# Mutating a minibinder against a DUF5615 protein

The target is a DUF5615 domain-containing protein from Bacteroidia, possibly just one domain of it. The site combines a strand that a binder can pair with and a largely hydrophobic surface beside it.

Target sequence: MRFLFDQNISHRILKLLPENYSGSTTVKQEGLTNSPDKEIWEFAKTNKFIIVTQDSDFNDINSLYGFPPKIIWIRTGI

Starting binder, 74 residues: MSKELKKLIKKAKKKIKKKIKKNPKDKDFKEPLMGISPVAEDILVNNPDSSLTVTFKIDDYTVTFTFPPAKKKN

The two are predicted to dock like this:
Amino acid sequence: MRFLFDQNISHRILKLLPENYSGSTTVKQEGLTNSPDKEIWEFAKTNKFIIVTQDSDFNDINSLYGFPPKIIWIRTGI
Amino acid sequence: MSKELKKLIKKAKKKIKKKIKKNPKDKDFKEPLMGISPVAEDILVNNPDSSLTVTFKIDDYTVTFTFPPAKKKN
């Protein structure tokens, strides 16, 4: 399984992952930082990434399309 | 490391079991939860005053875990 991390998540995190997730990457490393959220979503779907994001916009995209990629939404806060 | 994080993961597994009573497919949350645990731990250590909320979205299901702030000095 592989994670696709949002640009707001440090690439250092990739080194902390279990070996089974060694193919994980970031939006920044894939050159998708300036891409629309839908393009990032389609990239994750096609390549079978699990999206890890701090942005809720991917949840809205999932509601509109069938067989969406899995999403882990992370919030720090109050 | 954090026994408190391990307890939260254990509580999260119980919530998944309750959802599995309704939807046996919720088994798919276990592997991603194990994979993201080091990331969650790192965020909690670097943000000791903040809680961390992790939401898994698979199909129509949403499962949320909340981790309390790292609170402990020993």

The binder's first strand hydrogen-bonds to the backbone of target I71, W73, R75 and G77, while its second helix covers target F3, F5, I13, L16 and I72. All structures and binding outcomes here are computed, not measured. Mutations are always in the binder, and each design is built on and compared with the best design so far.

## 1. P38E and I58L

Helix residue P38 rests on target L16, and strand residue I58 on target K70. Mutating both is predicted to impair binding, and no reliable pose emerges. A charge beside a leucine could be costly, but this pair alone cannot assign blame.

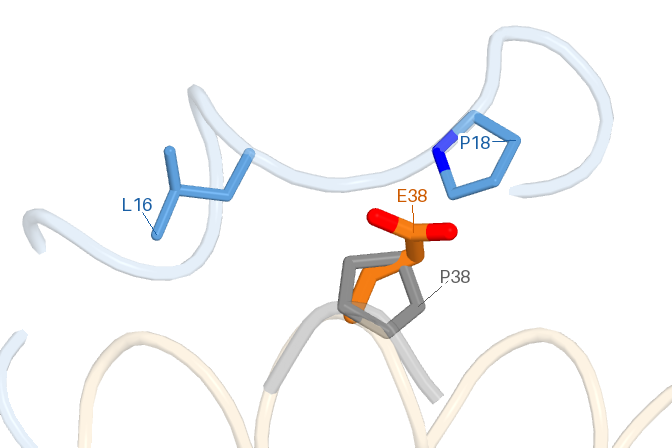
P38E near target L16 and P18, with the old side chain gray, the new one orange and target residues blue. Each close-up shows one of several predicted models, with close polar atoms joined by dashes; the text follows the consensus of the predictions, so the two can differ.

## 2. S50A and I58L

Loop residue S50 grazes target G77, while I58 lies against target K70. The calculation is essentially indifferent, so the pair is dropped. A50 brushes target T76 and G77, and L58 keeps its contact. Leucine seems tolerated, making P38E the likelier problem in design 1.

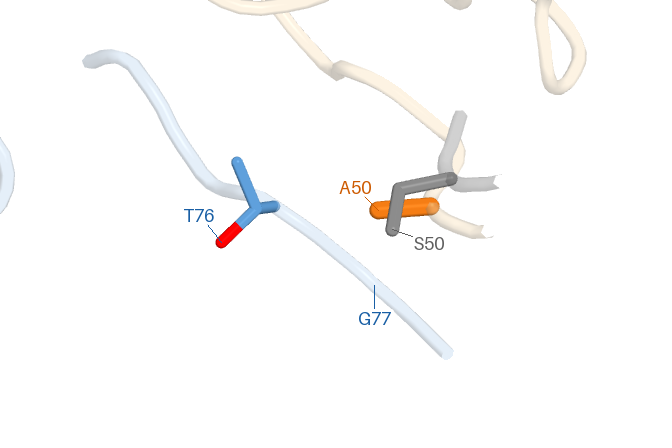
S50A beside target T76 and G77.

## 3. I43D and I58E

These isoleucines contact target I74 and K70, respectively. The variant underperforms in silico and has no dependable pose. Both mutations replace hydrocarbon with a carboxylate, which is probably expensive to shield from water, even near a lysine.

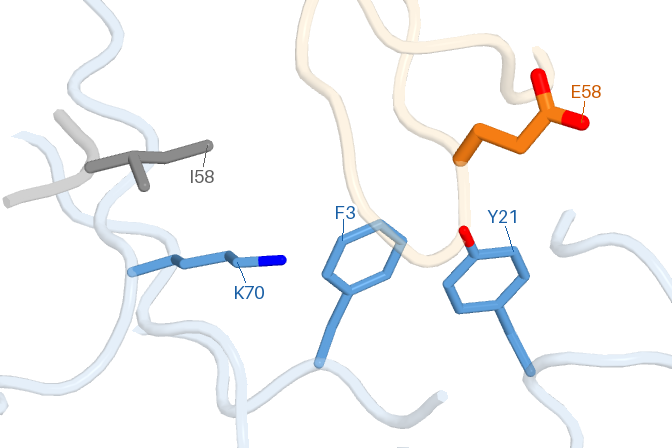
I58E laid onto the earlier design's pose, with target F3, Y21 and K70.

## 4. L52G and K57R

On the strand, L52 meets target I74, and K57 touches target N59 while pairing with target I71's backbone. The combination is computed to be unfavorable, leaving the pose uncertain. Glycine removes a packing side chain and may loosen the strand, though arginine could also contribute.

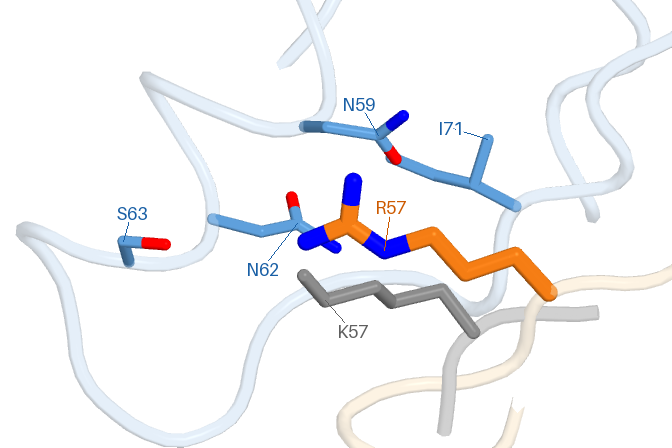
K57R laid onto the earlier design's pose, with target N59, N62, S63 and I71.

## 5. E31D and G35L

In the helix, E31 contacts target M1 and makes a backbone hydrogen bond to target Y21. G35 skims target F3, L17, P18 and Y21. The calculation disfavors this pair and finds no convincing pose. Leucine may crowd the surface, or the shorter acid may fit poorly.

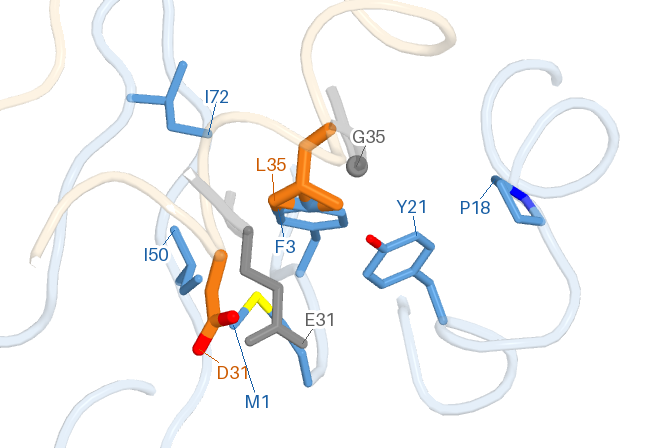
G35L and E31D with target M1, F3, P18, Y21, I50 and I72.

## 6. S51Q and F56L

S51 makes two hydrogen bonds to target G77's backbone, and F56 lies on target I72. Predicted binding is about unchanged, and neither mutation is kept. Q51 retains only the backbone-to-backbone bond, while L56 just brushes target I71 and I72, suggesting that the weakened contacts are not critical.

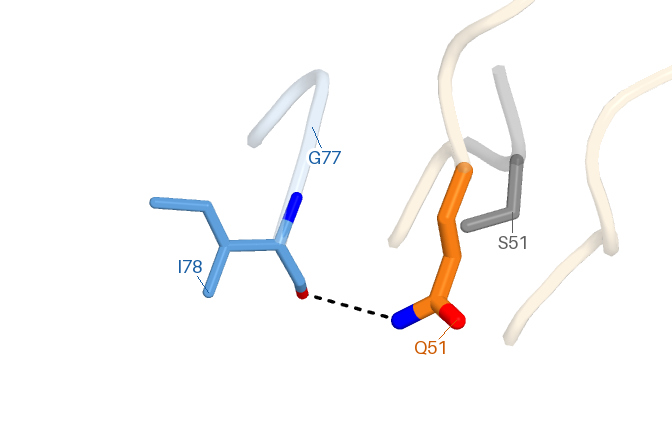
S51Q beside target G77 and I78.

## 7. K57I and I58V

K57 touches target N59 and pairs with target I71, while I58 meets target K70. This variant outperforms the start in silico and becomes the best design so far. Those contacts survive, and I57 adds packing against target I71. Both new residues are beta-branched, which suits a strand, and the added hydrophobic contact plausibly helps.

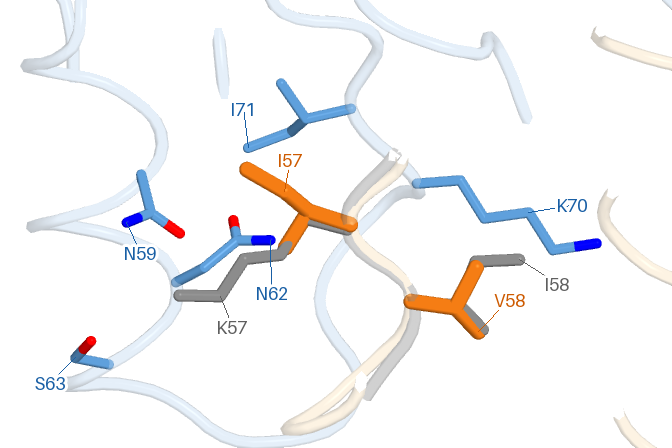
K57I and I58V with target N59, N62, S63, K70 and I71.

## 8. G35L

G35, lightly touching target F3, L17, P18 and Y21, is now mutated alone. Leucine is predicted to impair binding, again without a trustworthy pose. The helix probably sits too close to the target here for a bulky side chain, which could also account for design 5.

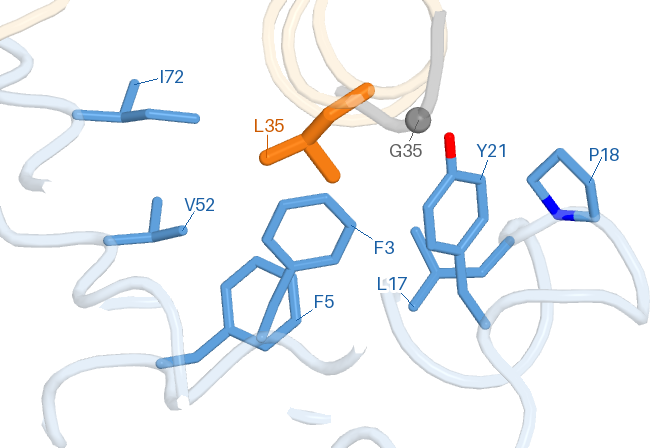
G35L among target F3, F5, L17, P18, Y21, V52 and I72.

## 9. D28N and M34E

Neither helix residue has a steady target contact. The computed result is roughly a tie, so both mutations are left behind. N28 reaches target K70 and E34 grazes target P18, apparently too peripherally to matter.

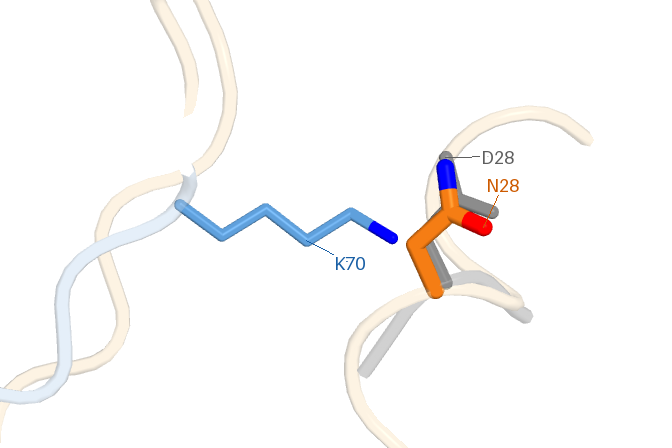
D28N near target K70.

## 10. P32M

P32 sits against target M1 and I50. Methionine is computed to be favorable and is carried forward. It gives up target M1, keeps I50, and adds K70 and I72. Its long, flexible side chain likely fills this hydrophobic patch better, and removing proline may steady the helix.

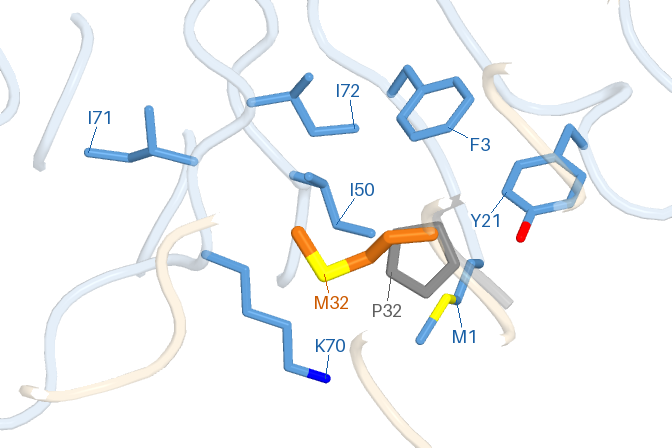
P32M with target M1, F3, Y21, I50, K70, I71 and I72.

## 11. S50M and K73H

S50 only skims target G77 and I78, and binder loop residue K73 has no consistent contact. The calculation favors the pair, and both stay. M50 settles onto target T76 and G77, and binder S51 regains a hydrogen bond to G77's backbone. H73 remains uninvolved, so methionine is the likelier contributor, although it is not tested alone.

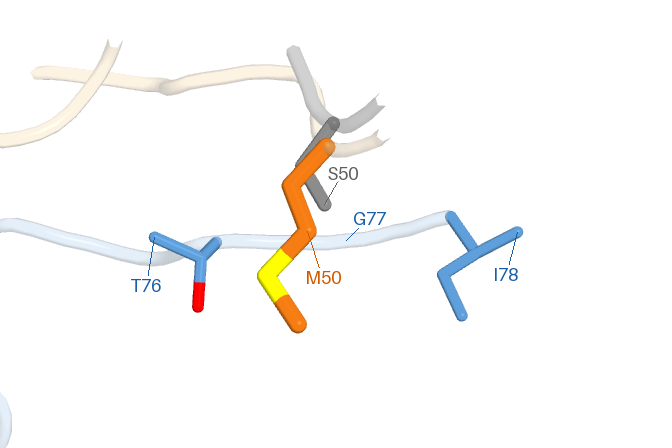
S50M beside target T76, G77 and I78.

## 12. M34D and D59E

M34 now grazes target P18, and binder loop residue D59 grazes target P68. Together the mutations are predicted to improve binding, giving a new best design so far. Both contacts remain just as faint, so they do not explain the gain.

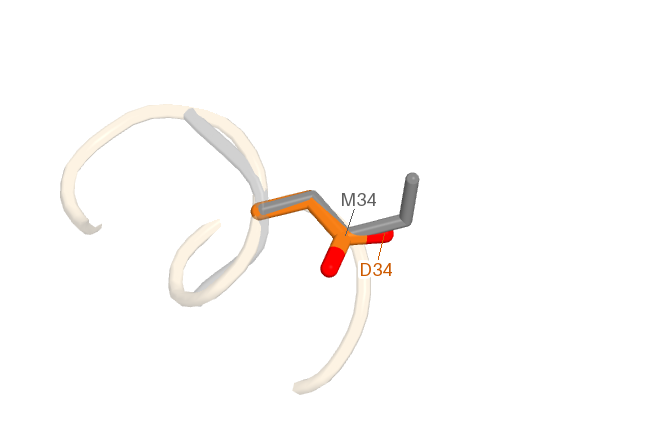
M34D, with no target residue close enough to be drawn.

## 13. T53Q and I57L

T53 pairs with and leans on target R75, while I57 contacts target N59 and I71. The variant underperforms in silico and is discarded. Backbone pairing holds, but Q53 stops packing on R75 and L57 leaves N59. Binder T55 loses its hydrogen bond to target R75 and binder P38 leaves target P18, although binder I43 gains target I74. Losing two beta-branched residues may unsettle the strand.

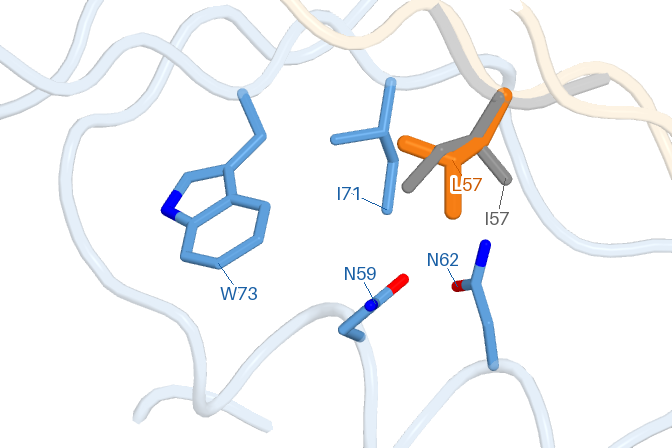
I57L with target N59, N62, I71 and W73.

## 14. G35Y and T53Q

G35 lies close to target F3, L17, P18 and Y21, and T53 rests on target R75. This pair is strongly disfavored by the calculation. Y35 does pack against target M1, F3 and Y21, but binder E31 loses its bond to Y21 and binder P38 leaves target L16. As in design 13, Q53's packing and T55's bond to target R75 disappear. Tyrosine probably displaces the helix, compounding a cost from glutamine.

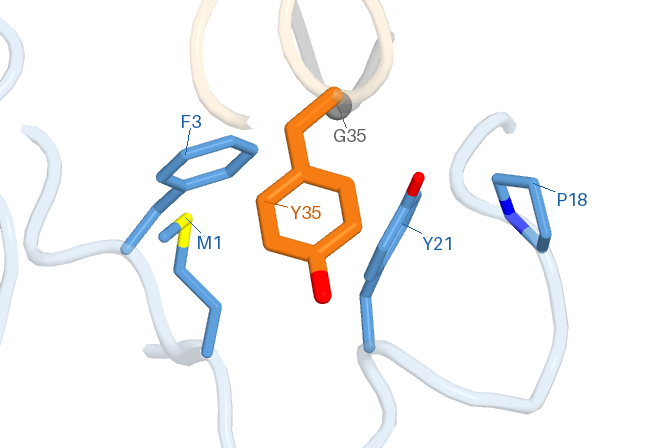
G35Y against target M1, F3, P18 and Y21.

## 15. D49T and F56L

Loop residue D49 brushes target G77 and I78, and F56 covers target I72. The mutations are computed to be neutral and are not retained. T49 and L56 make the same contacts. As design 6 suggested, position 56 seems not to need an aromatic ring.

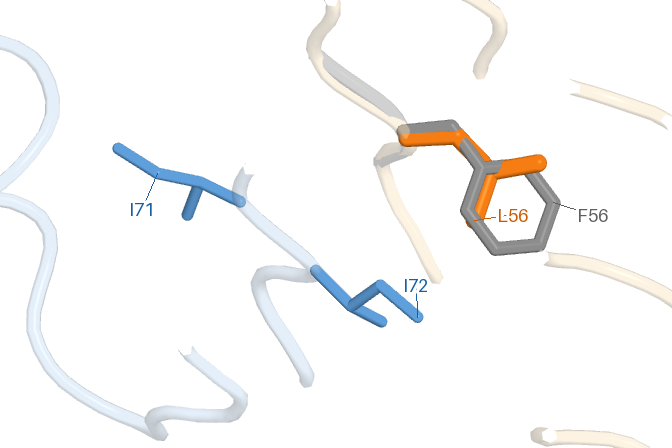
F56L beside target I71 and I72.

## 16. M32I

M32 spans target I50, K70 and I72. Isoleucine is predicted to impair binding, so methionine stays. I32 misses target K70, and binder P38 loses target P18. The shorter, branched side chain may suit both the helix and the patch less well.

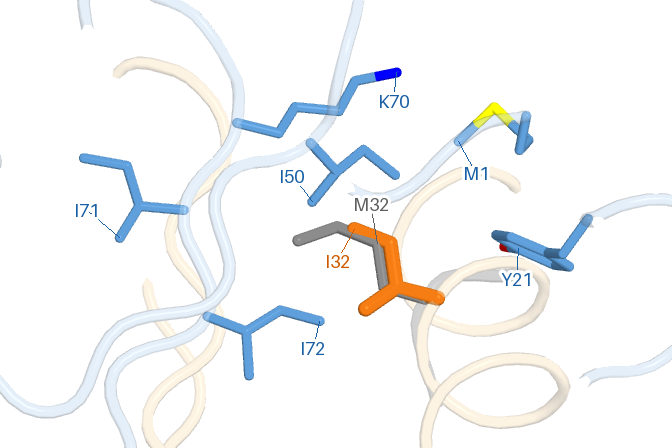
M32I with target M1, Y21, I50, K70, I71 and I72.

## 17. D28G and M32I

D28 now forms a salt bridge with target K70, which M32 also touches along with target I50 and I72. The variant underperforms badly in silico. G28 merely grazes target M1. I32 touches all three of methionine's partners plus M1, yet binder P38 loses target P18 and binder M50 loses target T76. The drop beyond design 16 points to D28G, perhaps through a floppier helix and the missing charge.

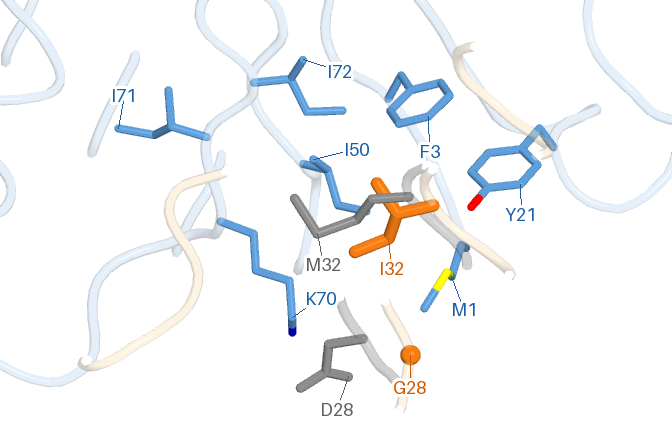
M32I and D28G with target M1, F3, Y21, I50, K70, I71 and I72.

## 18. D28E and I43F

D28 is salt-bridged to target K70, while I43 now only grazes target T76. The pair is favored by the calculation and kept. F43 packs onto T76, and binder L52 regains target I74. E28 only brushes K70, so that salt bridge appears dispensable. The larger ring may drive the gain, but neither mutation is isolated.

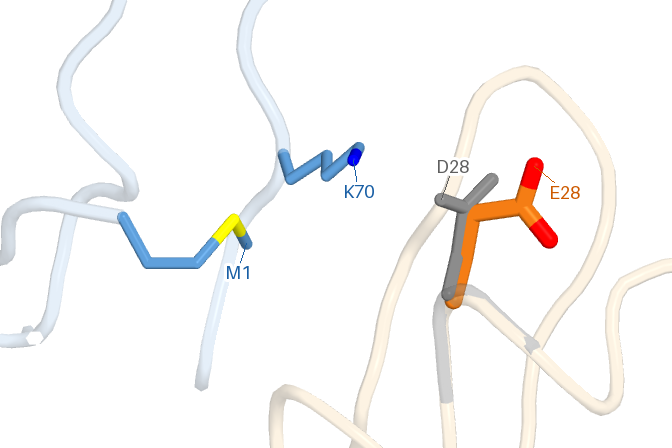
D28E near target M1 and K70.

## The resulting binder

Design 18 is the best overall, with a confidently modelled interface and far better predicted binding than the start. It carries D28E, P32M, M34D, I43F, S50M, K57I, I58V, D59E and K73H.

Final sequence: MSKELKKLIKKAKKKIKKKIKKNPKDKEFKEMLDGISPVAEDFLVNNPDMSLTVTFIVEDYTVTFTFPPAKKHN

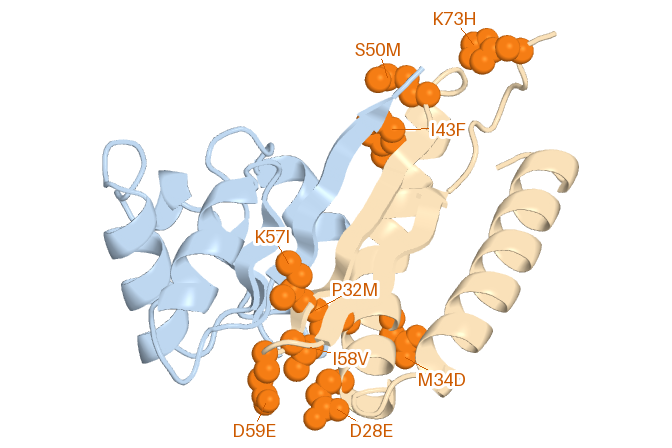
The final complex, target pale blue and binder pale orange, with side chains that differ from the start as orange spheres.

## What this target wants

The predictions favor a strand paired through binder positions 51, 53, 55 and 57 with target G77, R75, W73 and I71. Beta-branched T53, T55 and I57 suit it. Nonpolar side chains belong at 52, 56 and 58, facing target I74, I72 and K70, and leucine appears tolerated at the latter two binder positions.

On the helix, they favor flexible methionine at 32, against target I50, K70 and I72, and glycine at 35. Binder I36, P38 and V39 cover the hydrophobic surface, while E31 bonds to target Y21 and D42 forms a salt bridge with target R12, though none of these five is tested alone. Large hydrophobic residues at 43 and 50, near target T76 and G77, accompany predicted gains.

The clearest things to avoid are bulk at 35 and isoleucine at 32. Paired mutations also argue against glycine at 28 or 52, glutamine at 53, and acids at 38, 43 or 58.